# Reading the interface between a minibinder and a phosphatase

The target is a protein-tyrosine phosphatase from Eubacteriaceae.

Target sequence: MEKKKIIFVCTGNTCRSPMAAAILKNLLNNSEYREQIEVASAGLVVFGRQSATPQAMQAMREMDLDISDHVSTQLTKKMIQEADLILTMTQGHKQQVLTLEPKAEGKIYSLLEFSLEEQSEKIFDISDPFGASIEVYKKTAQQIKTAIESAFPKIIKKFFG

The starting binder is a helical minibinder of 89 residues: QSLEEKKALALRNIEAMRDFMEQLFRRAGDSEEVRRVRSEFDRAAERAVRKVRSGEESPERVYHRLASTFERLYNELFRLVQEQKRRAQ

The target's site includes a loop bearing hydrophobic Val45 and Phe47, a polar cluster of Thr11, Arg16, His93 and Asp128, and a helical surface from Gln91 to Leu100. The binder faces it with helices 1 and 3.

Every structure here, and every gain, loss or tie, is a computational estimate rather than a measurement. Each mutant carries substitutions in the binder and is compared with the current lead, the best design so far.

## The hydrophobic loop and the polar cluster

Binder Phe20 touches target Gln95, and binder Tyr63 lies against target Thr11, Val45 and Phe47. Is predicted binding gained or reduced with F20L/Y63V?

Prediction: Reduced. Leu20 meets target Gln96, while Val63 keeps only target Phe47. Valine is probably too short to cover the loop as tyrosine does.

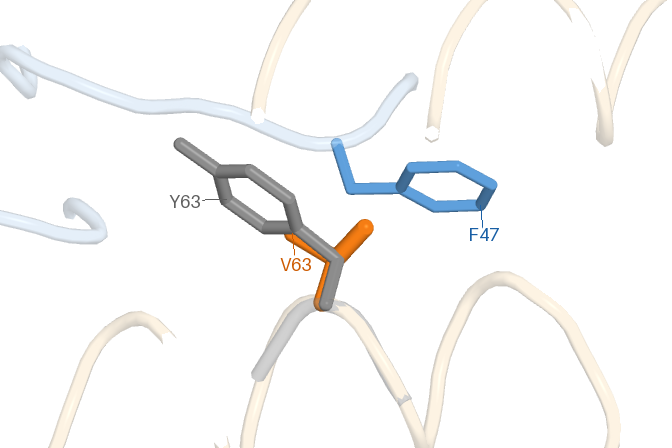
Y63V beside target Phe47, with the old side chain gray, the new one orange and target residues blue. Only one of the repeated predictions is pictured each time, with dashes for its possible hydrogen bonds; the description keeps to bonds found in a majority of the models.

Binder Glu71 hydrogen-bonds to target Thr11 and His93 and forms a salt bridge with Arg16; binder Arg86 has no lasting contact. Is E71V/R86L a modelled upgrade or downgrade?

Prediction: A large downgrade. No reliable bound arrangement emerges, plausibly because valine offers the polar cluster neither charge nor side-chain hydrogen bonds.

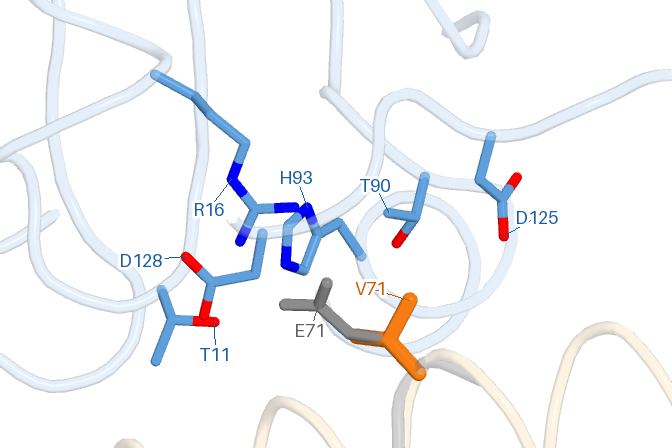
E71V overlaid on the earlier pose, near target Thr11, Arg16 and His93.

## The target helix and its polar neighbours

Binder Tyr74 rests on target Gln91, Gly92 and Gln95, while binder Arg79 grazes target Ile123. What does Y74H/R79L do to predicted affinity?

Prediction: Reduces it sharply. The binder shifts, His74 touches target Gln96, and Leu79 finds no steady partner. The smaller ring may cover the target helix less well.

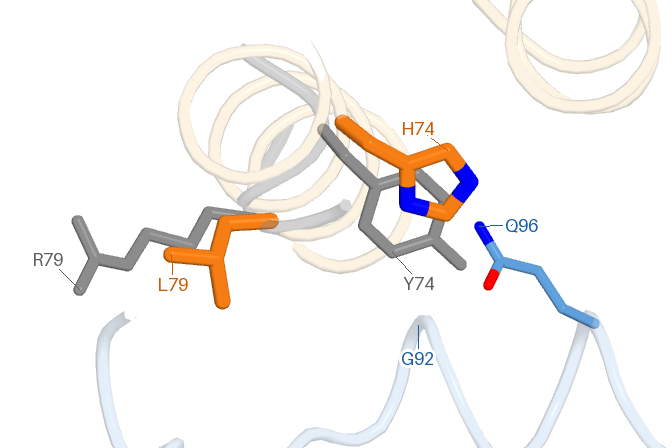
Y74H/R79L with target Gly92 and Gln96.

Binder Glu71 engages the polar cluster, and binder Asn75 only brushes target Ile123 and Asp125. Is computed binding gained or reduced with E71M/N75Q?

Prediction: Greatly reduced. The binder cannot be placed with confidence. Methionine has roughly glutamate's reach, which suggests that length cannot replace the carboxylate, although N75Q may contribute.

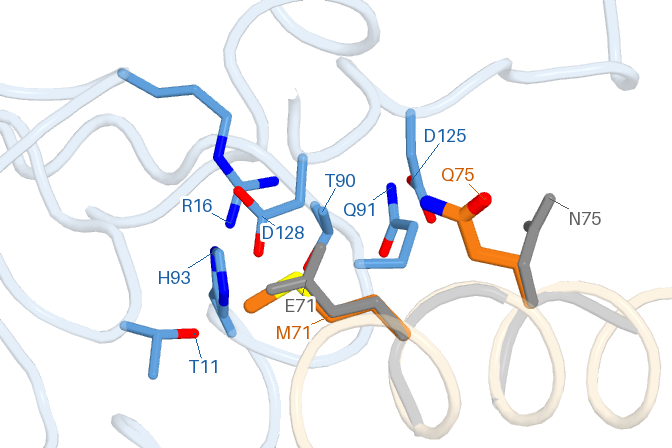
E71M/N75Q overlaid on the earlier pose, near target Arg16, His93 and Asp125.

Binder His64 hydrogen-bonds to target Asp128 and touches Phe130, while binder Glu71 pairs with target Arg16. For predicted binding, is H64Y/E71H an upgrade or a downgrade?

Prediction: A steep downgrade. In a different pose, Tyr64 contacts target Thr14, Thr53 and Phe130 and bonds to the Ser51 backbone. His71 merely touches target Thr11, so the lost polar network likely outweighs the additions.

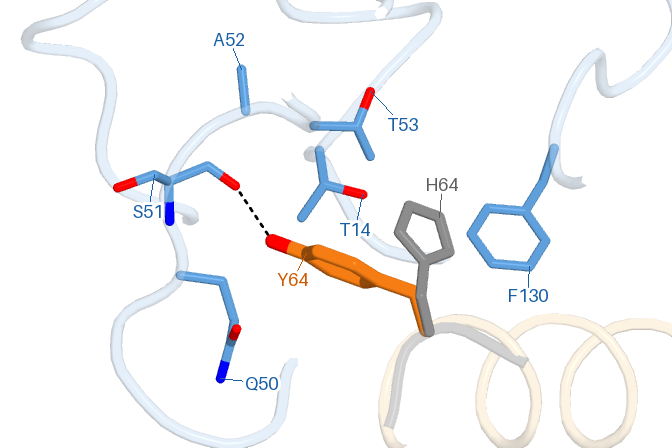
H64Y among target Thr14, Ser51, Thr53 and Phe130.

## Across the binding face

Binder Phe20 touches target Gln95, and binder Glu60 and Tyr63 both lean on target Phe47. What does F20Y/E60Q/Y63P do to expected affinity?

Prediction: Lowers it greatly. No dependable pose appears. Proline lacks both tyrosine's aromatic ring and a backbone amide hydrogen, so it may distort helix 3 as well as remove packing.

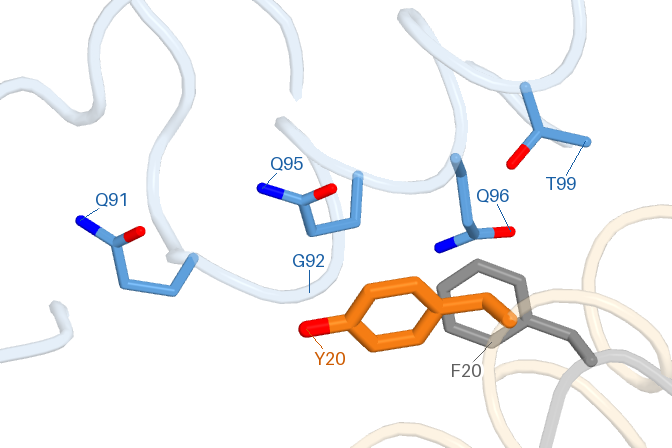
F20Y near target Gln95, Gln96 and Thr99.

Binder Phe20 meets target Gln95. Binder Glu71, besides its polar bonds, touches target Thr90 and sits near the like-charged Asp128. Is predicted binding gained or reduced with F20L/E71D?

Prediction: Gained, and this mutant becomes the current lead. Asp71 keeps the hydrogen bonds and salt bridge, leaves target Thr90 and remains near Asp128. Leu20 touches target Gln96.

The binder shifts: its Asn13 and Tyr63 bond to the backbones of target Val46 and Val45, respectively, and its Met17 and Pro59 join the loop packing, while a few contacts near its N-terminus lapse. The shorter acid may seat the binder better, though neither substitution is tested alone.

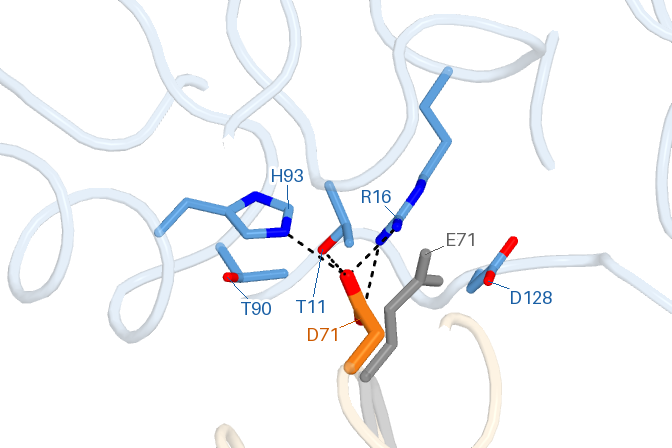
E71D with target Thr11, Arg16, His93 and Asp128.

## The loop and helix flanking the cluster

Binder Glu60 hydrogen-bonds to target Gln50, binder Tyr63 to the target's Val45 backbone, and binder Tyr74 covers target Gly92 and Gln96. Is E60D/Y63F/Y74W a modelled upgrade or downgrade?

Prediction: A large downgrade. Asp60 and Phe63 still touch the loop but lose both hydrogen bonds. Trp74 adds one to the target's Gly92 backbone, apparently too little to compensate.

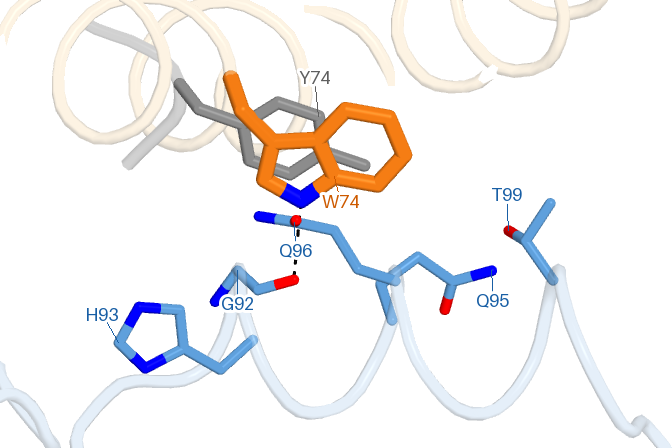
Y74W against target Gly92, Gln95 and Gln96.

Binder Glu60 and Tyr63 each combine a hydrogen bond to the loop with packing against target Phe47. What does E60D/Y63V do to predicted affinity?

Prediction: Reduces it sharply. Both new residues touch only target Phe47, probably because they are too short to reach the other partners.

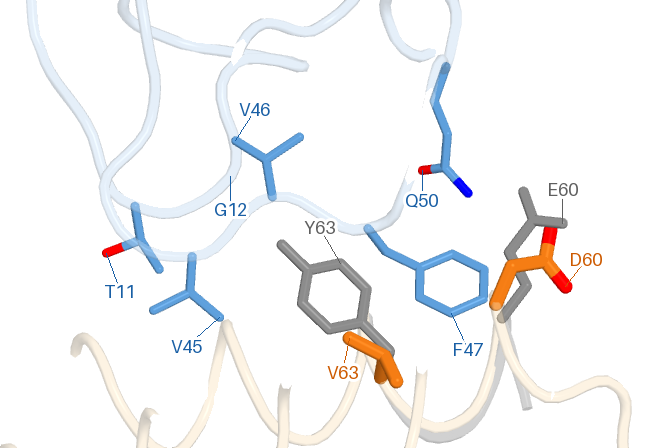
E60D/Y63V beside target Val45, Phe47 and Gln50.

Binder Leu9 contacts target Phe47, and binder Tyr74 spans target Gly92 and Gln96. Is computed binding gained or reduced with L9F/Y74I?

Prediction: Much reduced. Phe9 keeps its partner, but Ile74 retains only target Gly92, and binder Phe70 loses target Gln96. Despite new contacts from helix 1, a branched side chain may fit here less well than a flat ring.

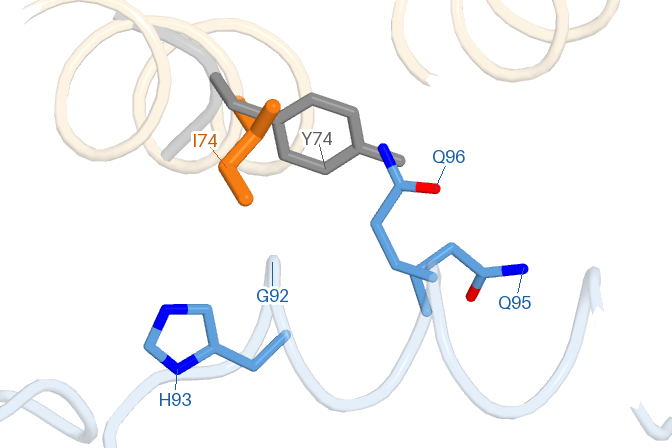
Y74I beside target Gly92 and Gln96.

Binder Ala10 and Arg27 only skim target Phe47 and Gln95, respectively. For predicted binding, is A10V/R27H an upgrade or a downgrade?

Prediction: Neither; it is a sideways move, and the current lead stays. Val10 settles against target Phe47, and His27 has no stable contact. Both positions may be peripheral, or their effects may cancel.

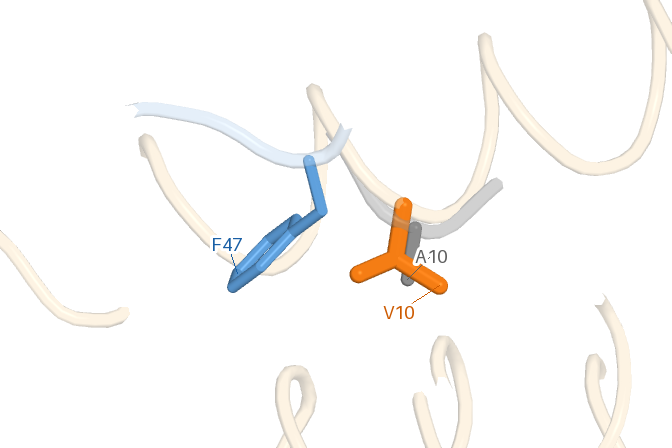
A10V next to target Phe47.

Binder Leu9 and Tyr63 share target Phe47, while binder Tyr74 lies on the target helix. What does L9Y/Y63W/Y74N do to expected affinity?

Prediction: Lowers it greatly. Tyr9 and Asn74 gain bonds to the backbones of target Gly48 and Gly92. However, Trp63 lacks the bond to target Val45, and binder Asn13 and Met17 lose their hold on the loop, perhaps displaced by the bulkier ring.

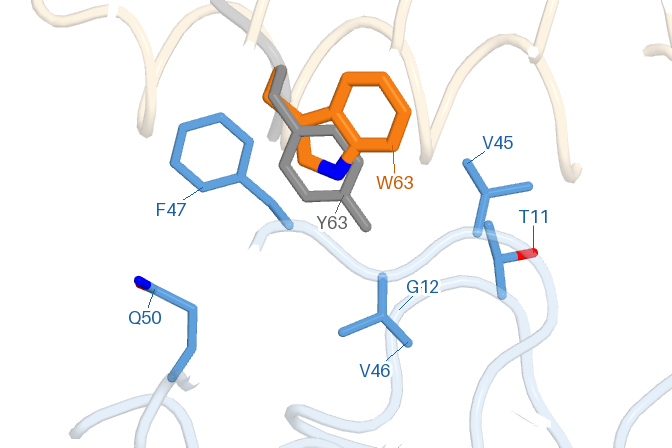
Y63W with target Val45, Val46 and Phe47.

## The acidic loop and the wider site

Binder Leu20 touches target Gln96, binder Ser68 bonds to target Asp128 and touches Phe130, and binder Arg79 forms a salt bridge with target Asp125. Is predicted binding gained or reduced with L20F/S68H/R79Y?

Prediction: Gained, and all three substitutions enter the current lead. Phe20 reaches target Val45, Gln96 and Leu100. His68 keeps serine's contacts and adds packing against target Asp128. Tyr79 lies against target Gln91 and Asp125, hydrogen-bonding to the latter. The rings probably bury more surface while preserving polar contacts, but their separate shares are unknown.

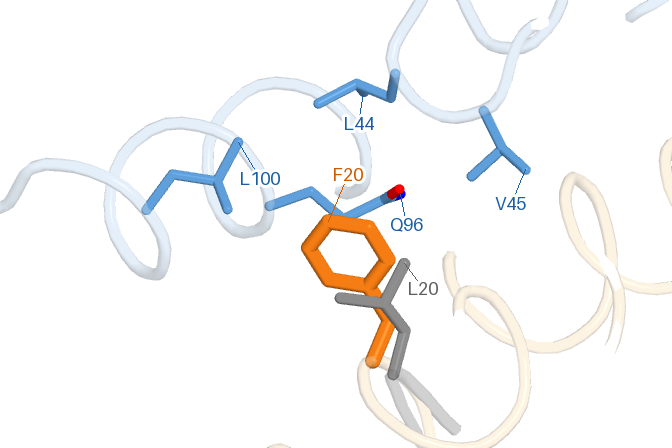
L20F among target Leu44, Val45, Gln96 and Leu100.

Binder Lys6 touches target Phe47, while binder Tyr63 and His68 bond to target Val45 and Asp128, respectively. Is K6L/Y63W/H68T a modelled upgrade or downgrade?

Prediction: A large downgrade. The pose shifts, Leu6 loses steady contact, and Thr68 scarcely reaches the target. Trp63 bonds to target Gln50 but leaves Val45. The hold on both loops seems to loosen.

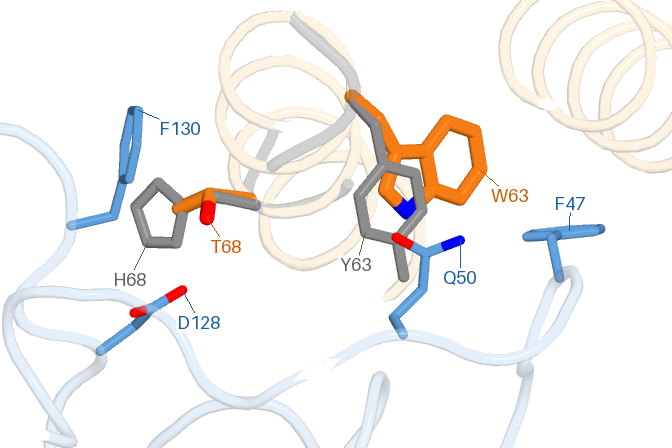
Y63W/H68T with target Phe47, Gln50, Asp128 and Phe130.

Binder Tyr63 covers target Val45 and Phe47, binder Ala67 grazes target Thr11, and binder Phe78 rests on target Gln91 and Gln95. What does Y63K/A67V/F78L do to predicted affinity?

Prediction: Reduces it sharply. Lys63 keeps the backbone bond without the packing, Val67 presses on target Thr11, and Leu78 retains only target Gln95. Lost aromatic surface is a likely cause.

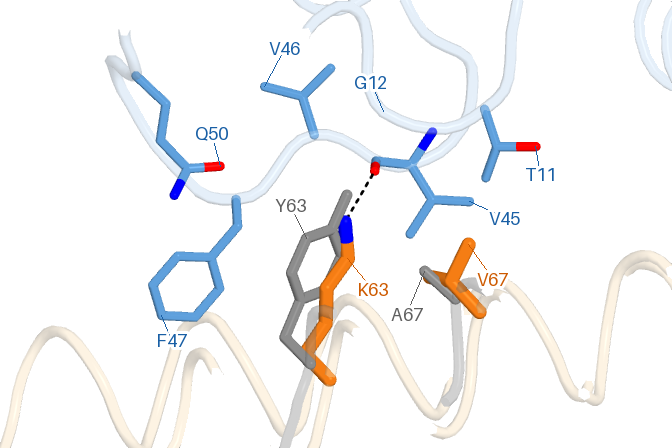
Y63K/A67V near target Thr11, Val45 and Phe47.

## The whole interface

The best design is the starting binder with S68H/E71D/R79Y, position 20 having returned to phenylalanine. It is predicted to bind far better than the start, with a confidently modelled interface.

Final sequence: QSLEEKKALALRNIEAMRDFMEQLFRRAGDSEEVRRVRSEFDRAAERAVRKVRSGEESPERVYHRLAHTFDRLYNELFYLVQEQKRRAQ

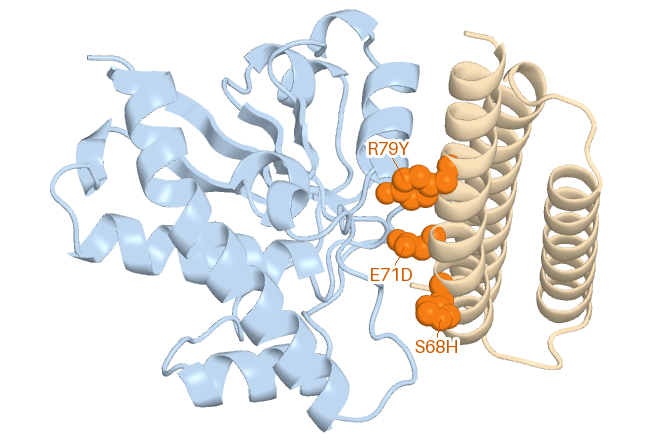
The final complex, with the target pale blue, the binder pale orange and the S68H/E71D/R79Y side chains as orange spheres.

The predictions favor a carboxylate at binder position 71, aspartate in the best design, facing target Thr11, Arg16 and His93. They also favor tyrosine at binder position 63, the only residue tried there that both packs against target Val45 and Phe47 and bonds to the Val45 backbone. Binder Asn13, Met17 and Glu60 support that loop contact.

Along the target helix, the favored binder presents aromatic Phe20, Tyr74 and Phe78. Its His68 and Tyr79 offer hydrogen-bonding rings to target Asp128 and Asp125.

Because every mutant combines substitutions, these preferences are inferences. In the binder, the predictions argue against removing the charge at 71, replacing Tyr63 or Tyr74, shortening Glu60, or putting proline within helix 3, even when a mutant adds contacts elsewhere.